Student: The target is acylphosphatase from Lactobacillaceae: MITNEIIVHGLVQGVGFRFMTKLVADQLHVFGTVENLANGDVRIVAQADSETMTHFLTKIKASPSPSGHVETMQVRELTDVQPLHSFRVTG

The starting nanobody is: QVKLEESGGGLVQAGRSLRLSCAASEHNLSLYAMGWFRQAPGKERESVAVIEPGGGSTSYADSVKGRFTISRDNAKKTLYLQMNSLKPEDTAVYYCAANNYKTDLKVSWGQGTQVTVSS

The two are predicted to dock like this:
């Protein structure tokens, strides 16, 4: 199990990005959160096995929302994260 | 969990319009992210339009921008998809989906309504 923080920059707010991210996460069995940040970015916390994480990151980079566009995606592994059991939109 | 029921599908000639309705079992639809999705034979289900909670910013697939409009009427507990200038490529089963971010662990789905566009 890997836990990553993913900061997504681009046309990612007001385009259904969070809703579509949740749908992708639920399909792939990724747990975590997604929220809009004040600066226009989207923050994702994702917890999954290595193979699932790679698949999830590929889907996010391609934008799960057809109206959205991902310019950059910064991925940072988190440590000391408790096991998660759902994927939620938090902000 | 909100229950959703789509209606308004049917057979229509290219260039004409249809309005799909999605009746919801819950009172305050502004609490929900909601959307229309479609699935053509042999293809994956794709997003068509999404409306966010609250003031309800909307987003659309590139293939339907300018032709389709998502809206909701809280008093009627109904989500709509107005589909203008229909094309054969719009032929699909259309599904309504909803999620209350604060209370729902899973997205709720309707049963779907068939839209067939003939040339």
């Amino acid at each position: 199990m890997i836990t990553n923080e993913i900061i997504v920059h681009g046309l990612v707010q007001g385009v259904g990005f969070r809703f579509m991210t949740k749908l992708v996460a639920d399909q792939l069995h990724v747990f975590g959160t997604v929220e809009n940040l004040a600066n226009g970015d989207v923050r994702i916390v994702a917890q999954a096995d290595s193979e699932t994480m790679t698949h999830f990151l590929t889907k996010i980079k391609a934008s799960p929302s057809p109206s959205g566009h991902v310019e950059t995606m910064q991925v940072r592994e988190l440590t000391d994260v408790q096991p998660l059991h759902s994927f939620r939109v938090t902000g | 969990q909100v229950k959703l029921e789509e209606s308004g599908g049917g057979l229509v000639q290219a260039g004409r319009s249809l309005r799909l309705s999605c009746a919801a079992s819950e009172h305050n639809l502004s609490l929900y992210a909601m959307g229309w999705f479609r699935q053509a034979p042999g293809k994956e289900r794709e997003s068509v339009a999404v409306i966010e909670p609250g003031g309800g910013s909307t987003s659309y697939a590139d293939s339907v921008k300018g032709r389709f409009t998502i809206s909701r009427d809280n008093a009627k507990k109904t989500l709509y998809l107005q589909m203008n200038s229909l094309k054969p490529e719009d032929t699909a089963v259309y599904y309504c989906a909803a999620n209350n971010y604060k209370t729902d662990l899973k997205v709720s789905w309707g049963q779907g309504t068939q839209v067939t566009v003939s040339s």

Tutor: Every structure and binding outcome here is a model's prediction, not a laboratory measurement.

Student: Numbering each chain sequentially, the first design has G35Q and Y101F. The binder's G35 grazes the target's F19, and Y101 rests on the target's V89. What happens?

Tutor: It is a much poorer predicted binder, with no reliable pose. Glutamine may not fit where glycine sits beside F19, but the mutations cannot be separated here. The starting design remains the template.

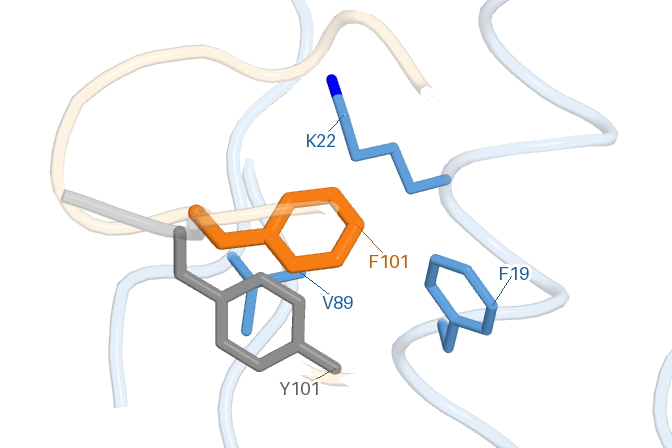
Y101F overlaid on the template's pose near target F19, K22 and V89, with the old side chain gray, the new one orange and target residues blue. Only one of the repeated predictions is pictured each time, with dashes for its possible hydrogen bonds; only those that persist from model to model count as bonds in the text.

Student: What about A33G with S59Q? A33 lies against target F19, while S59 touches target V15 and hydrogen-bonds to its backbone.

Tutor: This too is a much poorer predicted binder, and cannot be placed confidently. Glycine removes a methyl from beside F19, and glutamine may be too long for serine's hydrogen bond.

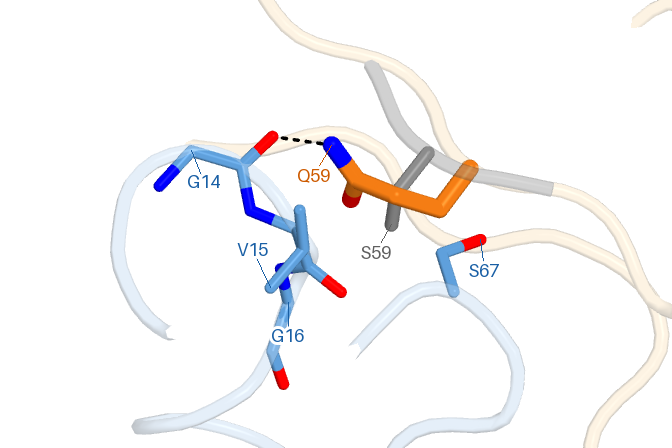
S59Q beside target G14, V15, G16 and S67.

Student: And Y101F with D104E? Y101 contacts target V89, and D104 has no consistent partner.

Tutor: That gives a better predicted binder, which becomes the template. F101 touches target F19 as well as V89, so a ring without the hydroxyl may suit this hydrophobic spot, though E104, still unpartnered, could contribute. The binder's E52 gains target G14, and its A61 leaves target P66. In hindsight, G35Q probably sank the first design.

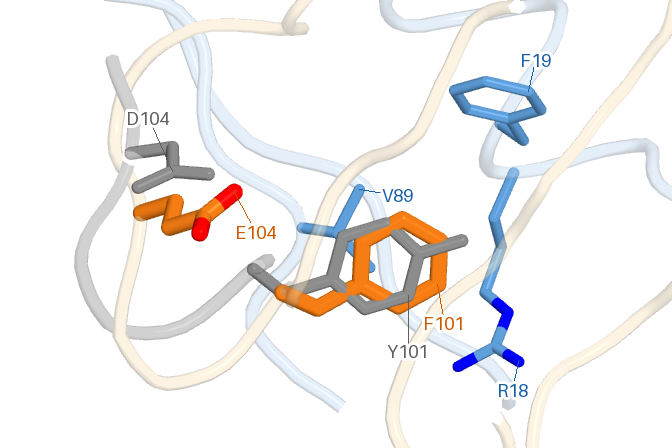
Y101F and D104E with target R18, F19 and V89.

Student: In this template, L105 leans on target S86 and R88, and its backbone hydrogen-bonds to target K22. What does L105G do?

Tutor: It makes a poorer predicted binder. The backbone bond survives, but the S86 and R88 contacts go, as does E52's with G14. Leucine's packing apparently matters.

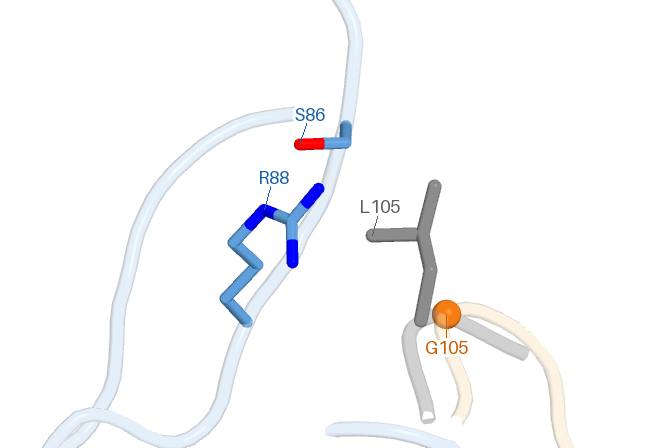
L105G near target S86 and R88.

Student: Next come A33V, E52L, S57H and F101L. On the target, A33 touches F19, S57 touches G14, and F101 touches F19 and V89. E52 lies against G14 and G16, bonds to G16's backbone and forms a salt bridge with R18.

Tutor: The result is a much poorer predicted binder. V33 and L101 keep their partners, but H57 loses G14 and L52 retains only G14. The binder's S59 and Y60 lose their bonds to target V15 and S67, despite a new salt bridge from its E44 to target K59. Lost polar anchors are a plausible cause, though no mutation is isolated.

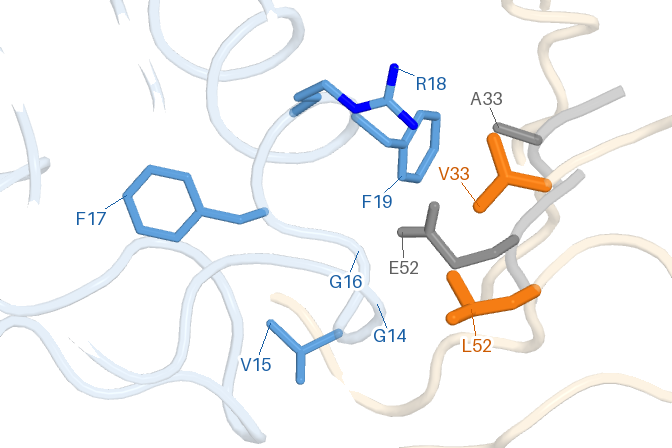
E52L and A33V with the target stretch from G14 to F19.

Student: How about A98M and V107Y? A98 brushes target F19, and V107 sits against target F19, K22 and L23.

Tutor: Together they yield a much poorer predicted binder without a dependable pose. Both add bulk, which may crowd the target's helix.

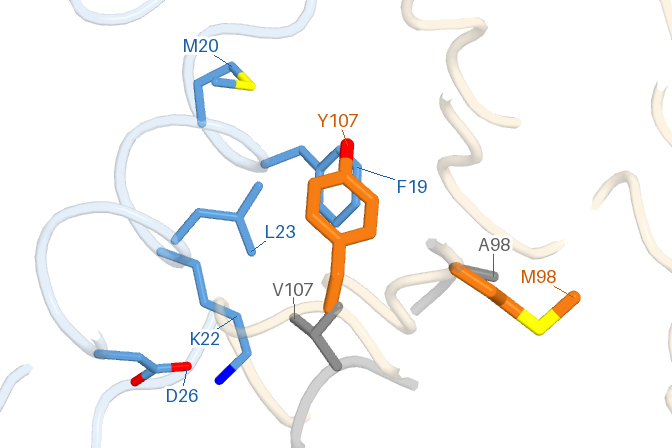
V107Y and A98M overlaid on the template's pose near target F19, K22 and L23.

Student: Then A33G, S57N, S59I and L105I? A33 meets target F19, S57 meets G14, and L105 meets K22, S86 and R88. S59 hydrogen-bonds to target V15, S65 and S67.

Tutor: This is a much poorer predicted binder, and its placement is uncertain. Isoleucine cannot make serine's side-chain hydrogen bonds, but the other mutations may share the blame.

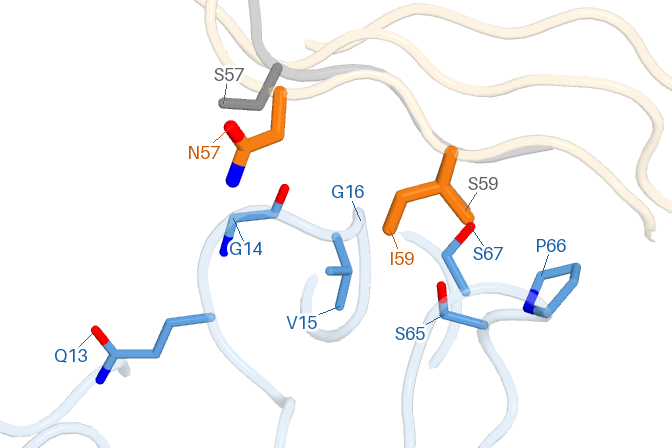
S59I and S57N overlaid on the template's pose near target G14, V15, S65 and S67.

Student: What of F101N with L105M? F101 packs against target F19 and V89, and L105 against S86 and R88.

Tutor: No trustworthy pose emerges for this much poorer predicted binder. A small polar amide probably covers F19 and V89 less well than a ring, while methionine's part is unknown.

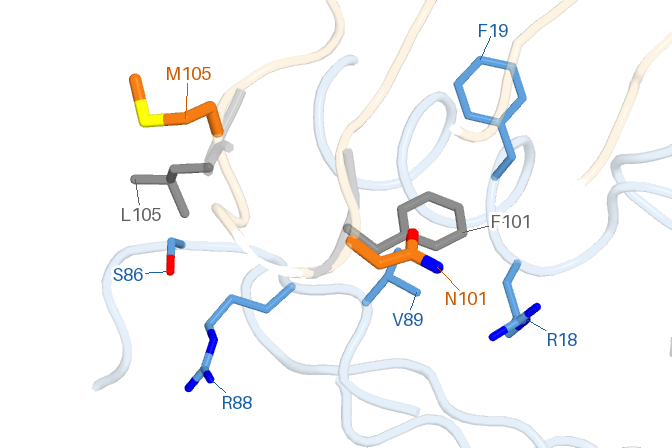
L105M and F101N near target F19, S86, R88 and V89.

Student: N99 touches target F19 and K22. How does N99H fare alone?

Tutor: It is a better predicted binder and the new template. H99 has the same partners, so the contacts don't explain the gain. Its flat ring may simply fit better against F19 and the lysine's carbon chain.

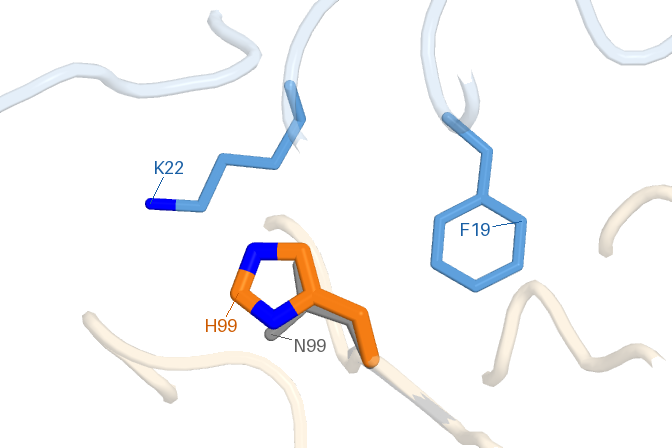
N99H with target F19 and K22.

Student: Now take L31Y, G55S, S57G and E104N. L31 and G55 have no stable target contact, S57 touches target G14, and E104 only skims target R88.

Tutor: We get a better predicted binder, and all four carry forward. N104 packs against R88 and V89 and hydrogen-bonds to V89's backbone, while F101 gains target R18. Y31 and S55 stay unpartnered, G57 just grazes G14, L105 loses its K22 bond, and V107 leaves F19. An amide suits an exposed strand backbone, so N104 is the likeliest contributor, though it is not tested alone.

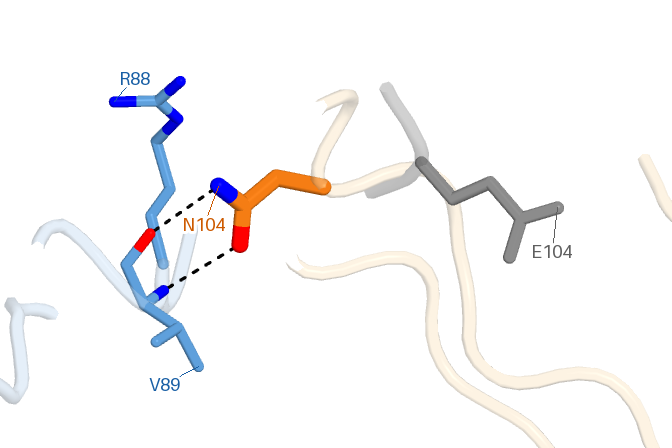
E104N with target R88 and V89.

Student: From there, what about A33L and G57Y? A33 rests on target F19, and G57 is only just in reach of G14.

Tutor: They make a much poorer predicted binder that lacks a credible pose. Either large side chain could push the target away.

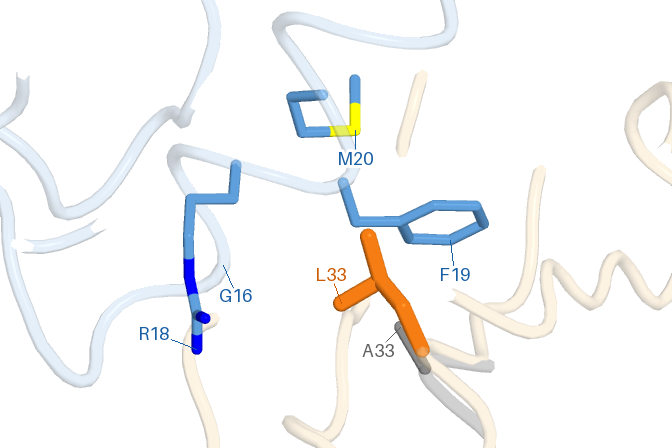
A33L overlaid on the template's pose near target G16, R18, F19 and M20.

Student: And E52D with S59E? E52 now touches target G14 and G16 and bonds to G16's backbone. S59 bonds to target V15, S65 and S67.

Tutor: The pair is a much poorer predicted binder. D52 only skims the target and loses the G16 bond, perhaps because it is too short. E59 still touches V15 and bonds to S67, but loses its bonds to V15 and S65. New contacts from binder S47 to target P66 and from V107 to F19 don't compensate.

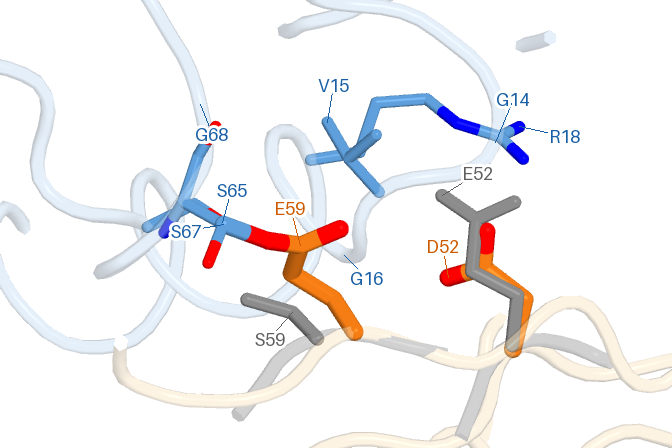
S59E and E52D with target G14, V15, G16, S65 and S67.

Student: Consider V50G, E52K, A97G and A98G. V50 covers target F19 and M20, E52 holds G16's backbone, and both alanines lightly touch F19.

Tutor: That is a much poorer predicted binder, with no convincing pose. The glycines strip packing from around F19, and lysine brings positive charge near target R18. Either could be responsible.

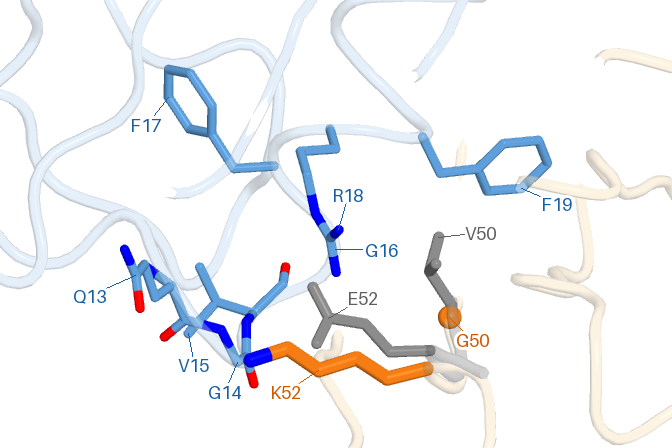
E52K and V50G overlaid on the template's pose near target G14, G16, R18 and F19.

Student: What follows from E52L and T58G? E52 contacts target G14 and G16, while T58 brushes G14 and V15.

Tutor: Again we have a much poorer predicted binder with an unresolved pose. Leucine cannot accept the G16 hydrogen bond, and glycine may loosen CDR2.

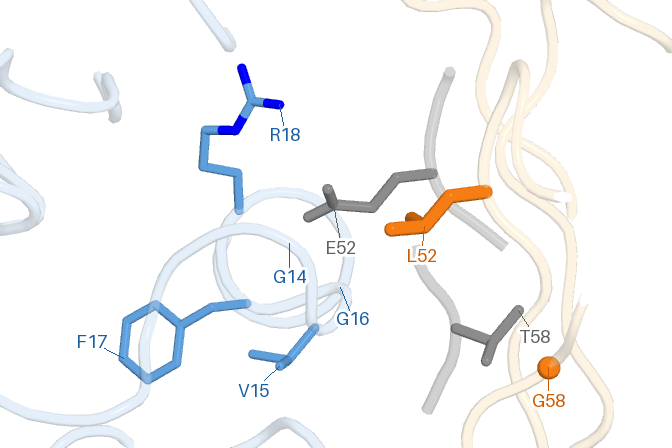
E52L and T58G near target G14, V15, G16 and R18.

Student: And E52Q alone, at that same contact with G14 and G16?

Tutor: Even this is a much poorer predicted binder, with no reliable placement. Glutamine keeps the length but drops the charge, suggesting that this loop beside R18 favors a carboxylate. The aspartate design hints that reach matters too.

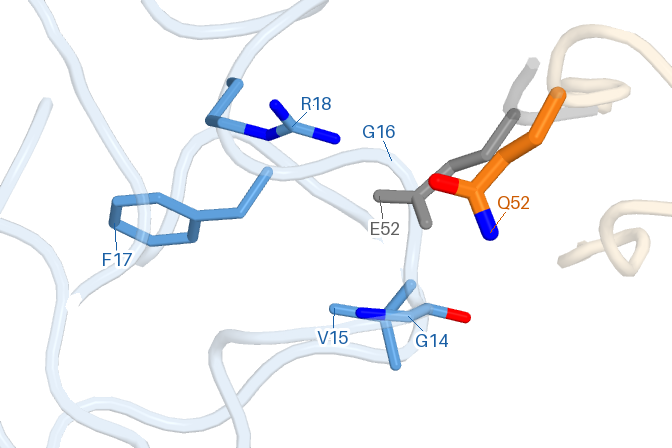
E52Q near the target stretch from G14 to R18.

Student: What about A33K and S59D? A33 touches target F19, and S59 bonds to V15, S65 and S67.

Tutor: It comes out a much poorer predicted binder, without a settled pose. Lysine puts a long, charged chain by an aromatic ring, and aspartate cannot donate hydrogen bonds as serine does. Either may hurt.

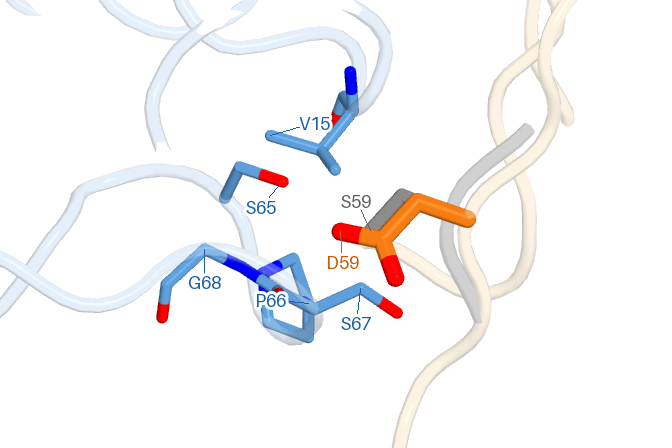
S59D overlaid on the template's pose near target V15, S65, P66 and S67.

Student: Which design is best overall?

Tutor: The template carrying L31Y, G55S, S57G, N99H, Y101F and D104N, reached through E104. It is a much better predicted binder than the start, with a confidently modelled interface: QVKLEESGGGLVQAGRSLRLSCAASEHNLSYYAMGWFRQAPGKERESVAVIEPGSGGTSYADSVKGRFTISRDNAKKTLYLQMNSLKPEDTAVYYCAAHNFKTNLKVSWGQGTQVTVSS

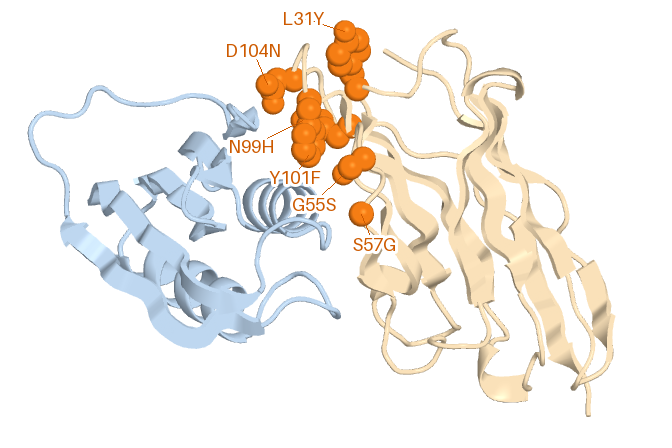
The whole final complex, with the target pale blue, the binder pale orange and side chains that differ from the start as orange spheres.

Student: So what does this target want from a binder?

Tutor: The predictions favor close, largely hydrophobic packing around the target's F19 helix. The binder supplies it with small A33, nonpolar F37, V50 and V107, and rings at H99 and F101, while S47 meets target M20.

They also favor hydrogen bonds to the target's backbone: glutamate at binder position 52 for G16, serine at 59 for V15 and S67, Y60's backbone for S67, and probably asparagine at 104 for V89.

They disfavor removing the charge at 52 or the leucine side chain at 105. Replacing A33 or S59, adding bulk at 35, 57, 98 or 107, and stripping side chains near F19 also look risky, though that evidence comes only from combined mutations.